Client: How does an antibody grip a helical surface where greasy leucines and valines sit among charged glutamates and lysines? My target is an HPt (histidine-containing phosphotransfer) domain-containing protein from Gammaproteobacteria.

The target sequence is: MVVHLDALQLKELKEVLEDEFRVLVETYLQDAVLRLGLMRKAYSEGDNDAGRQAAHSLKGASANLGANQLSALCEKVEHNAKAGNLSGCEELIGQVEAEFGHVKRELTQMIA

The starting antibody Fv is: VH: EVQLQQSGPELVKPGASVKMSCKASGYTFTDFTMHWVKQKPGQGLEWIGYIVPESGETKYNEKFKGKATLTSDKSSSTAYMELSSLTSEDSAVYYCARRSVFRYWGQGTLVTVSA VL: DIVMTQSPATLSVTPGDRVSLSCRASQSVFNSLHWYRQKSHESPRLLIKYALFRNSGIPSRFSGSGSGSDFTLSINSVEPEDVGVYYCQNTLYNTITFGSGTKLEIK

The predicted pose of the binder on its target:
């Protein structure tokens, strides 16, 4: 079974935030959808800087929630975009989108 | 009520080692990381590292690798930090604190390194 | 490493003043920024978590704002008990760095 979320990090985050954990998760999910859209748009337009910014933002937000695999994939997109190579990232962006699907499902269950 | 009770002050000579403790109560010790923080007199806070009591996994601030060693004992709900090759720069109060956002702190252990 | 820069280093105020303390990160830490107050001879006390949220038991005069690399702790009416050193803390990527602190004094 692939681990999409760090259980210890989330346990600590839930304990710190209490009722506000739901708000943090909901905000994250909404922002992630927007950033994935920006990343895909940047890819289609060849805009390396926009792609770098979207990937950087999703990387950090995902790390905060213990979505370490998603964060690592975002880091790869960010690195490629910094190097001017966003045009080569179609498959990698697809992996980001797929991993977010898993993360979203698990987080949604945690706040249900 | 969560409590972190640290061991008492230490007066030690340069070159020696010291091991201090942080006993946790009021929660399940293995549920959360335990962090250590240094504060020299009149100065700011400096993160040393953490231990995951369930697994024994540690992470250190690079500055403290080779200086600090973190261990824990699940059966006594106690975390330990050992400082080696002590110098005057190691004279400080050392805090334990539960998890990365520090709502709960120990009272501090004063270490004084004196020739 | 992410460097946290706090300003001012010392702030002298009169009770009732509104004050703002600044914390700036060398790169974006998103919302992984927390604020503490440390009184003389005491352990630090958590005030604000994740940039915006007051910790339980913290008076409403304390508030946090900002995101990314620029953060502010505001005290809308300083009380004498607020004397101490205020630290910001970054926790991004499970690596912790503190700012150098802002000392708040009463004139």
């Amino acid at each position: 079974m692939v681990v999409h979320l760090d259980a210890l990090q989330l346990k600590e985050l839930k304990e710190v935030l209490e009722d506000e954990f739901r708000v943090l998760v909901e905000t994250y999910l909404q922002d992630a959808v927007l950033r994935l859209g920006l990343m895909r748009k940047a890819y289609s337009e060849g805009d390396n800087d926009a792609g770098r910014q979207a990937a950087h933002s999703l990387k950090g937000a995902s790390a905060n929630l213990g979505a370490n695999q998603l964060s690592a994939l975002c880091e790869k997109v960010e690195h490629n975009a910094k190097a001017g190579n966003l045009s080569g990232c179609e498959e990698l962006i697809g992996q980001v989108e797929a991993e977010f699907g898993h993360v979203k499902r698990e987080l949604t269950q945690m706040i249900a | 009520e969560v409590q972190l009770q640290q061991s008492g002050p230490e007066l030690v000579k340069p070159g020696a080692s010291v091991k201090m403790s942080c006993k946790a109560s009021g929660y399940t010790f293995t549920d959360f990381t335990m962090h250590w923080v240094k504060q020299k007199p009149g100065q700011g806070l400096e993160w040393i590292g953490y231990i995951v009591p369930e697994s024994g996994e540690t992470k250190y601030n690079e500055k403290f690798k080779g200086k600090a060693t973190l261990t824990s004992d699940k059966s006594s709900s106690t975390a330990y930090m050992e400082l080696s090759s002590l110098t005057s720069e190691d004279s400080a109060v050392y805090y334990c604190a539960r998890r990365s956002v520090f709502r709960y702190w120990g009272q501090g252990t004063l270490v004084t390194v004196s020739a | 490493d992410i460097v946290m820069t706090q300003s001012p280093a010392t702030l002298s105020v009169t009770p009732g003043d509104r004050v703002s303390l600044s914390c700036r990160a060398s790169q974006s830490v998103f919302n992984s920024l927390h604020w503490y107050r440390q009184k003389s001879h005491e352990s630090p006390r958590l005030l604000i978590k994740y940039a915006l949220f007051r910790n339980s038991g913290i008076p409403s005069r304390f508030s946090g704002s900002g995101s990314g690399s620029d953060f502010t702790l505001s005290i809308n009416s300083v009380e004498p008990e607020d004397v101490g050193v205020y630290y910001c803390q970054n926790t991004l990527y499970n690596t912790i760095t503190f700012g150098s602190g802002t000392k708040l004094e009463i004139k």

Consultant: It has to cover the nonpolar patches while giving nearby polar groups suitable partners. The structures and effects on binding discussed here come from a prediction model, so they are informed guesses, not measurements.

Numbering is sequential along each chain. Antibody residues carry HC or LC, for heavy or light chain, and unprefixed residues are the target's. Each step is compared with the parent sequence, the best design up to that point.

Client: What happens with HC R98E + LC K49R?

Consultant: Predicted binding is essentially unchanged, so the parent sequence stays. In CDR-H3, HC E98 loses the arginine's salt bridge to E15, though HC R103 picks one up. In the framework, LC R49 keeps the lysine's contacts with V16 and L17, and adds a hydrogen bond to the L17 backbone and a salt bridge to E20. Gains and losses may cancel.

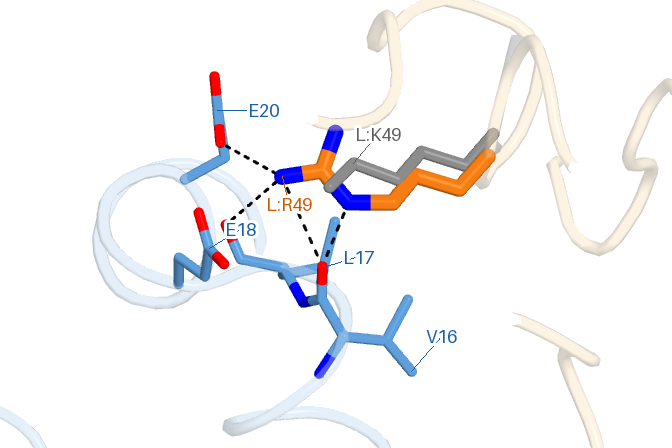
LC K49R near target V16, L17, E18 and E20, with the old side chain gray, the new one orange and the target's residues blue. Here and below, any dashes link polar atoms that lie close in one sampled model; some don't hold up in repeat predictions, and the text doesn't count them.

Client: And HC S100L, in CDR-H3?

Consultant: Computed binding goes down, and the substitution is dropped. The serine only grazes E12, and with leucine the model cannot place the antibody reliably. A larger, nonpolar side chain may fit poorly beside that carboxylate.

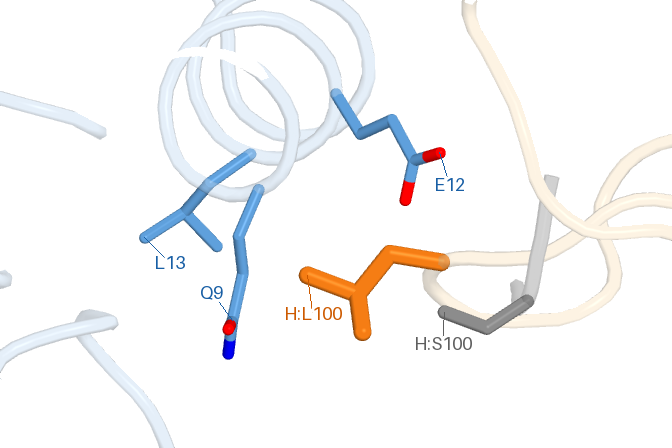
HC S100L with target Q9, E12 and L13.

Client: What about HC D31E + HC V52A?

Consultant: This pair ranks lower and is set aside. In the parent sequence, HC D31 in CDR-H1 forms a salt bridge with K11, and HC V52 in CDR-H2 rests against L8. The variant has no dependable pose. Lengthening the acid or shrinking the hydrophobic contact could each be responsible.

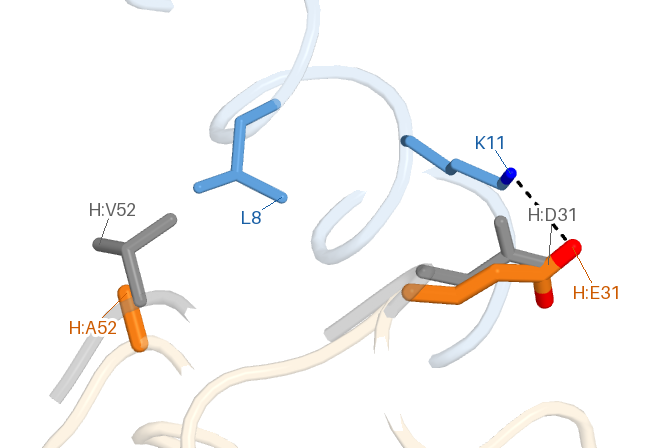
HC D31E + HC V52A with target L8 and K11.

Client: How does LC N31T + LC S32A fare, in CDR-L1?

Consultant: Predicted binding is improved, and this becomes the parent sequence. LC T31, like the asparagine, only skims L24 and N64, while LC A32 gives up the serine's hydrogen bond to N64. Nearby, LC F30 shifts from H56, S57 and G60 toward A61 and N64, and LC L92 meets G60. The loop may settle more favorably, but neither substitution can be credited alone.

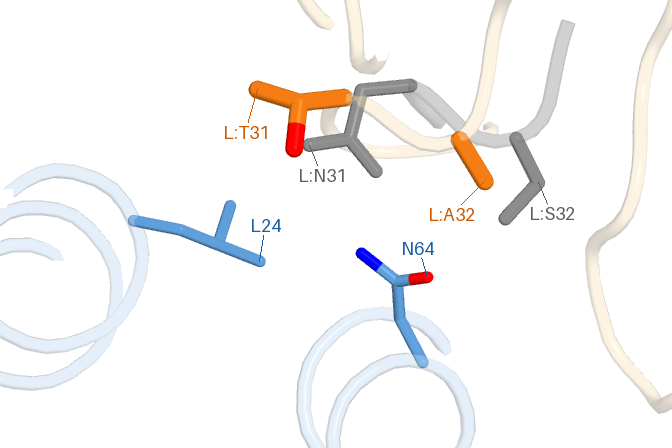
LC N31T + LC S32A with target L24 and N64.

Client: What does HC T33L do, in CDR-H1?

Consultant: It is expected to be a much weaker binder, so threonine stays. HC T33 lies against E12 and hydrogen-bonds to it through both backbone and side chain. Leucine has no hydroxyl to offer the carboxylate and takes more room, which may be why no trustworthy pose emerges.

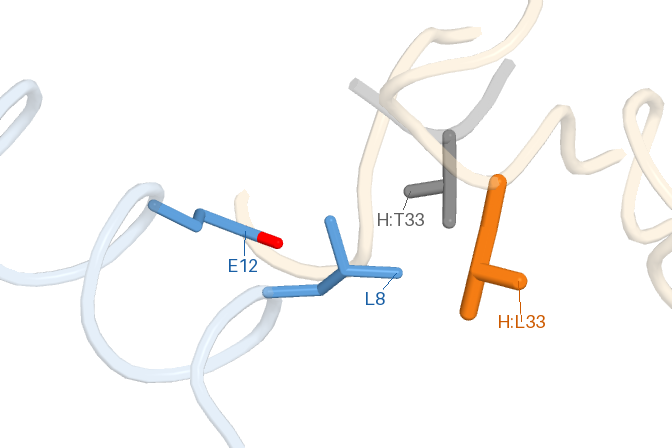
HC T33L with target L8 and E12.

Client: And HC D31R?

Consultant: The design is less likely to bind, by the model, and is discarded. The aspartate pairs with K11, whereas arginine would bring a positive charge up to that lysine. Repulsion is a plausible cause, though the variant's placement is too uncertain to show it.

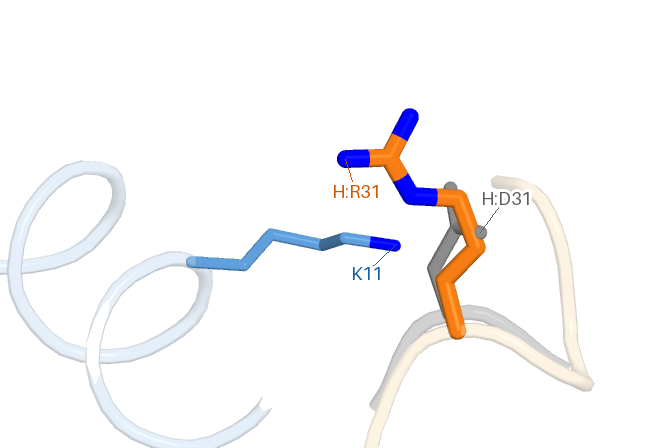
HC D31R near target K11, with the variant laid onto the earlier design's pose.

Client: What about LC F30R, in CDR-L1?

Consultant: Computed binding goes down sharply, and the parent sequence stands. Here the phenylalanine touches the target's Y28, D31, A61 and N64. With arginine, the model finds no convincing arrangement. A long, positively charged side chain may be hard to accommodate against these helices.

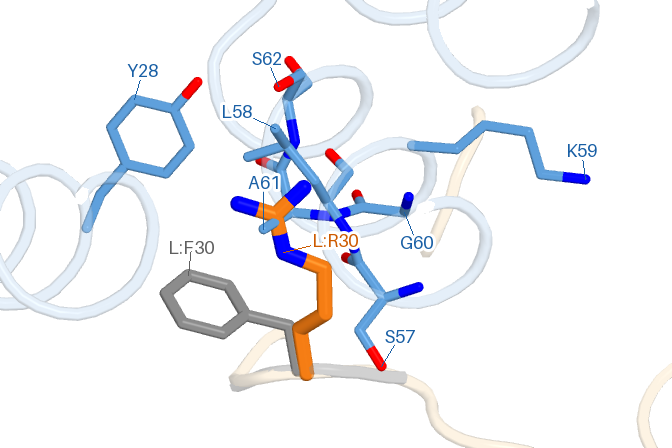
LC F30R near target Y28 and S57 through S62, with the variant laid onto the earlier design's pose.

Client: How does HC R99A do, in CDR-H3?

Consultant: It ranks higher and is carried forward. The arginine touches E12 and V16 and forms a salt bridge with E15, while alanine keeps only the E12 contact. However, HC S100 now makes a backbone hydrogen bond to E12, and HC R103 engages E15 through a salt bridge and a hydrogen bond to its backbone. Some light-chain contacts fade. Removing a bulky residue probably lets its neighbors fit better, so a salt bridge can be worth trading away.

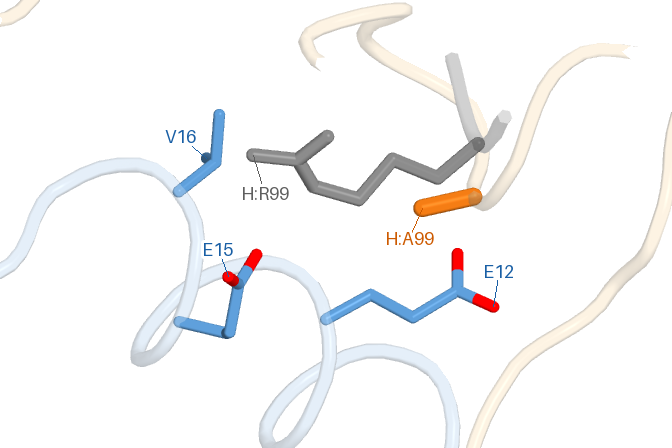
HC R99A with target E12, E15 and V16.

Client: And LC F53M, in CDR-L2?

Consultant: Predicted binding is reduced, so phenylalanine is retained. Its ring lies against L17 and E20. Methionine reaches only L17, and LC K49 loses its own contact with that leucine. A flexible chain seems to cover this patch less well than a flat ring.

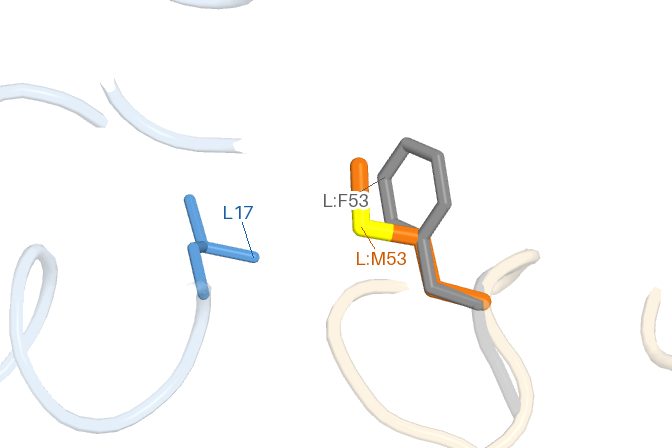
LC F53M near target L17, with the old binder laid onto the new pose.

Client: What comes of HC D31N + LC S28T?

Consultant: The model expects a weaker binder, and neither substitution is kept. HC N31 still touches K11, but a neutral hydrogen bond replaces the salt bridge. In CDR-L1, LC T28 brushes H56 as lightly as the serine does. The lost charge is the likelier cause, although the pair leaves that unproven.

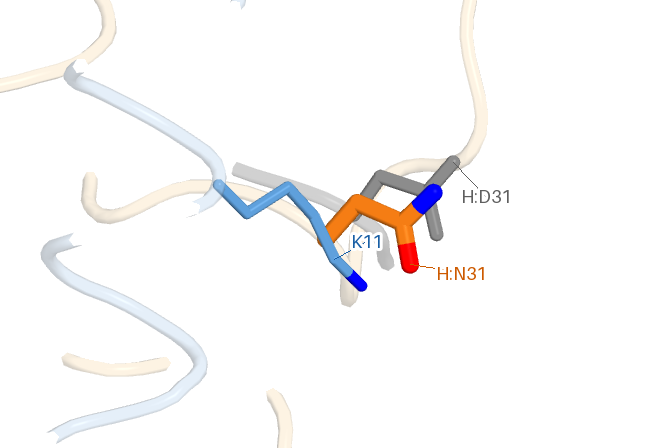
HC D31N with target K11.

Client: And HC D31E + LC Y93S?

Consultant: This variant ranks below the parent sequence and is dropped. HC E31 keeps the negative charge but loses the salt bridge, making only faint contact with L8 and K11. In CDR-L3, LC S93 hardly reaches A63, which the tyrosine covers. Either loss could matter, but the glutamate suggests that pairing with K11 depends on length as well as charge.

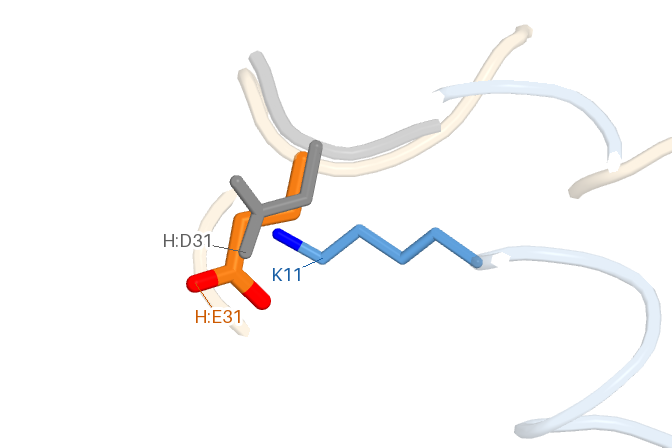
HC D31E with target K11.

Client: What about LC F30D + LC L52I?

Consultant: Computed binding goes up by a wide margin, making this the new parent sequence. LC F30, by now back against H56, S57 and G60, gives way to an aspartate that sits on G60 and A61 and hydrogen-bonds to N64. LC S28 gains contact with H56, LC F53 with V23 and LC L92 with A63, while LC K49 loses a salt bridge to E18.

Glycine and alanine leave the helix surface open, which may suit a short polar residue better than a ring or a long arginine. Neither leucine nor isoleucine at LC 52, in CDR-L2, steadily touches the target, but an indirect contribution remains possible.

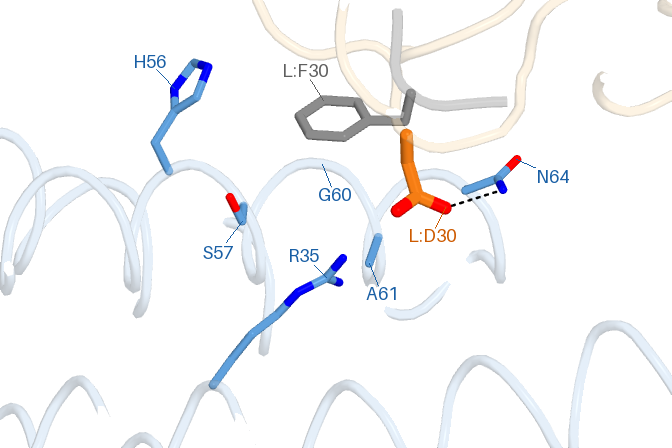
LC F30D with target R35, H56, S57, G60, A61 and N64.

Client: How does HC T33I + LC L92A turn out?

Consultant: It is far less likely to bind, by the model, and is not adopted. HC I33 touches L8 and E12 and keeps the backbone hydrogen bond, but loses the hydroxyl's bond to E12. In CDR-L3, LC A92 gives up most of the leucine's contact with A63 and N64. LC V29 gains a backbone hydrogen bond to N64, while HC V52, HC S100 and LC S28 all lose contacts. Both substitutions may contribute.

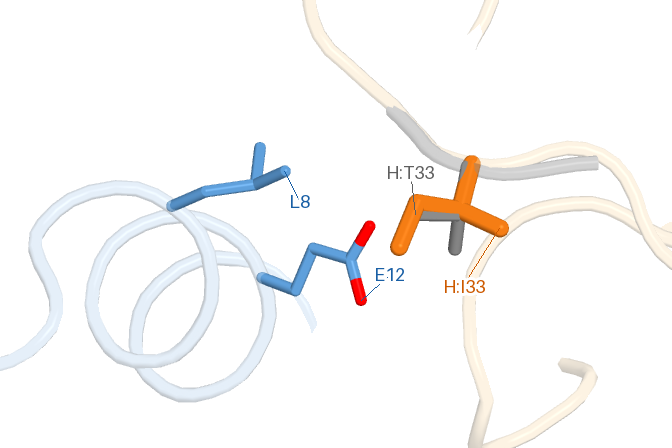
HC T33I with target L8 and E12.

Client: And HC T33S?

Consultant: Predicted binding is about the same, so the parent sequence remains. Serine preserves the backbone and side-chain hydrogen bonds to E12, though it loses threonine's snug contact there. The hydroxyl appears to matter more than the methyl group.

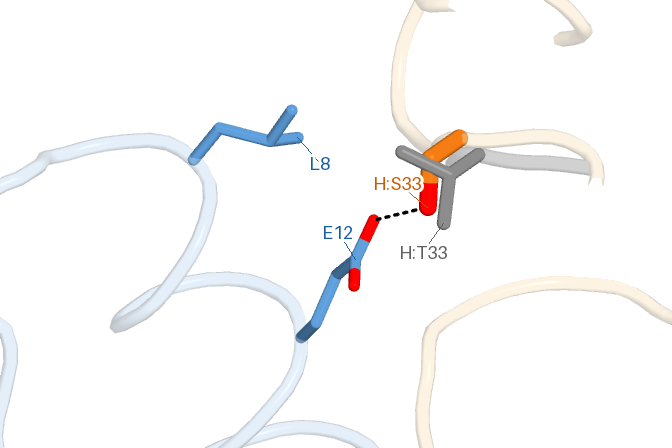
HC T33S with target L8 and E12.

Client: What does LC F53Y do?

Consultant: It ranks about level with the parent sequence and does not replace it. Tyrosine still lies against L17 and E20, but no longer V23. The ring seems to do the main work, and the added hydroxyl brings no evident benefit.

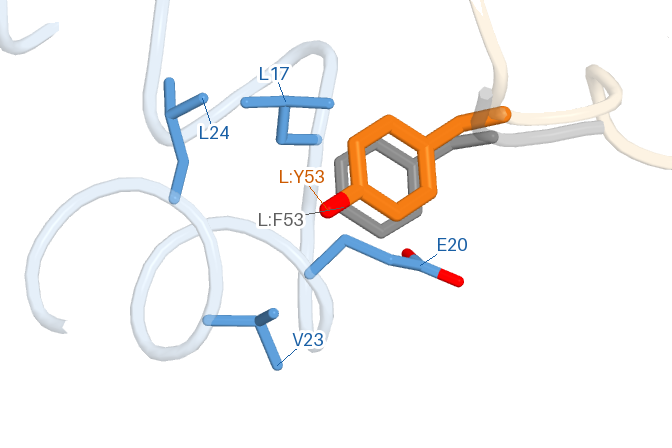
LC F53Y with target L17, E20, V23 and L24.

Client: And HC T33M + LC F53Y?

Consultant: Computed binding goes down, and the pair is rejected. The tyrosine behaves as before, and since it is neutral alone, methionine is the probable cause. HC M33 touches L8 and E12 and keeps the backbone hydrogen bond, but cannot replace the hydroxyl's bond. A new hydrogen bond from HC S100 to E12 apparently fails to compensate.

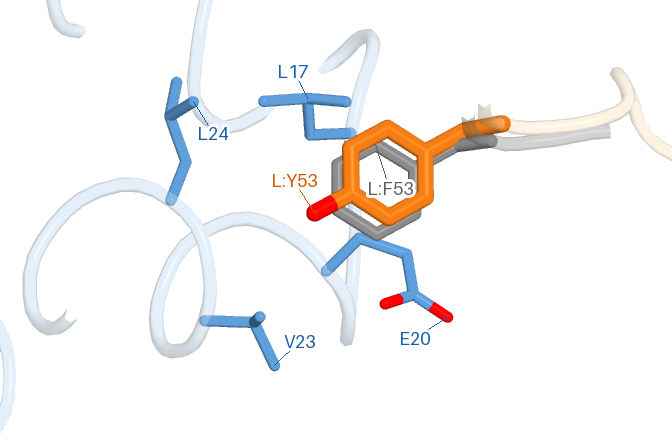
LC F53Y with target L17, E20, V23 and L24.

Client: What about HC V101R + LC F53I?

Consultant: Predicted binding is greatly reduced, so neither is kept. In CDR-H3, HC R101 still touches V16, but brings a charge to a nonpolar contact. LC I53 keeps E20 and loses L17 and V23. Elsewhere, LC Y50 leaves V16, LC S28 leaves H56, and HC S100 loses its backbone hydrogen bond to E12. Poorer coverage of the hydrophobic patch is a likely explanation, though the two effects cannot be separated.

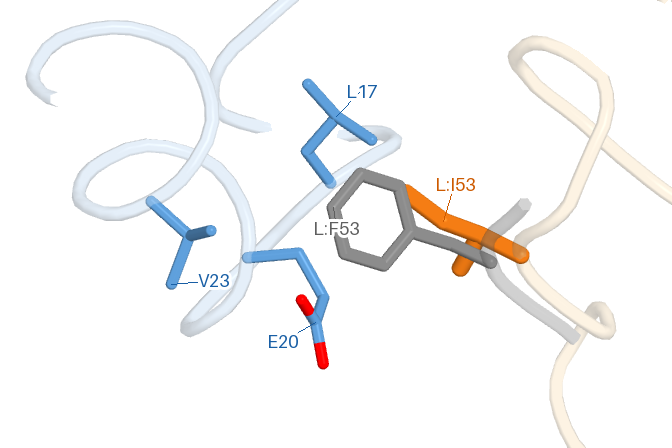
LC F53I with target L17, E20 and V23.

Client: Which design comes out best overall?

Consultant: It is the one carrying HC R99A + LC F30D + LC N31T + LC S32A + LC L52I. It is expected to be a much stronger binder than the starting antibody, and its interface is modelled with confidence.

Its sequence is: VH: EVQLQQSGPELVKPGASVKMSCKASGYTFTDFTMHWVKQKPGQGLEWIGYIVPESGETKYNEKFKGKATLTSDKSSSTAYMELSSLTSEDSAVYYCARASVFRYWGQGTLVTVSA VL: DIVMTQSPATLSVTPGDRVSLSCRASQSVDTALHWYRQKSHESPRLLIKYAIFRNSGIPSRFSGSGSGSDFTLSINSVEPEDVGVYYCQNTLYNTITFGSGTKLEIK

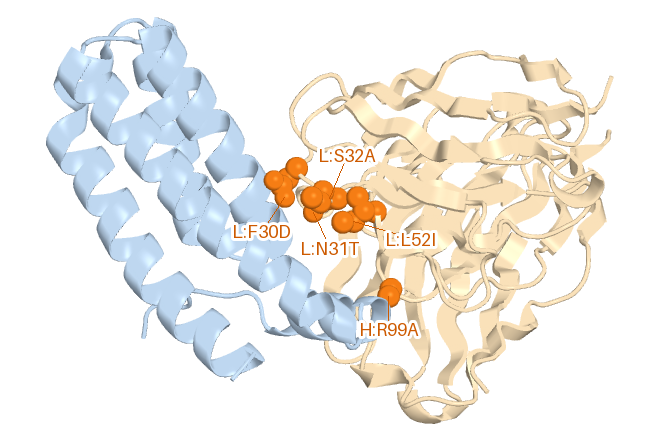
The whole final complex, with the target pale blue, the binder pale orange and the side chains that differ from the start as orange spheres.

Client: So what does this target want from a binder?

Consultant: Along the charged stretch, the predictions favor closely matched partners: a short acid at HC 31 for K11, and threonine or serine at HC 33 for E12. They favor small residues at HC 99 and HC 100, with HC R98 and HC R103 pairing with E15, and HC R103 also with E18.

The patch around L13, V16, L17 and V23 is covered by HC V101, LC K49, LC Y50 and LC 53, where an aromatic ring is preferred. Near G60, A61 and N64, the favored combination is aspartate, threonine and alanine at LC 30 to 32. LC L92 and LC Y93 cover A63, and HC V52 covers L8, although these positions change only alongside others.

The predictions argue against arginine at HC 31 or LC 30, larger nonpolar residues at HC 33 or HC 100, and giving up the ring at LC 53.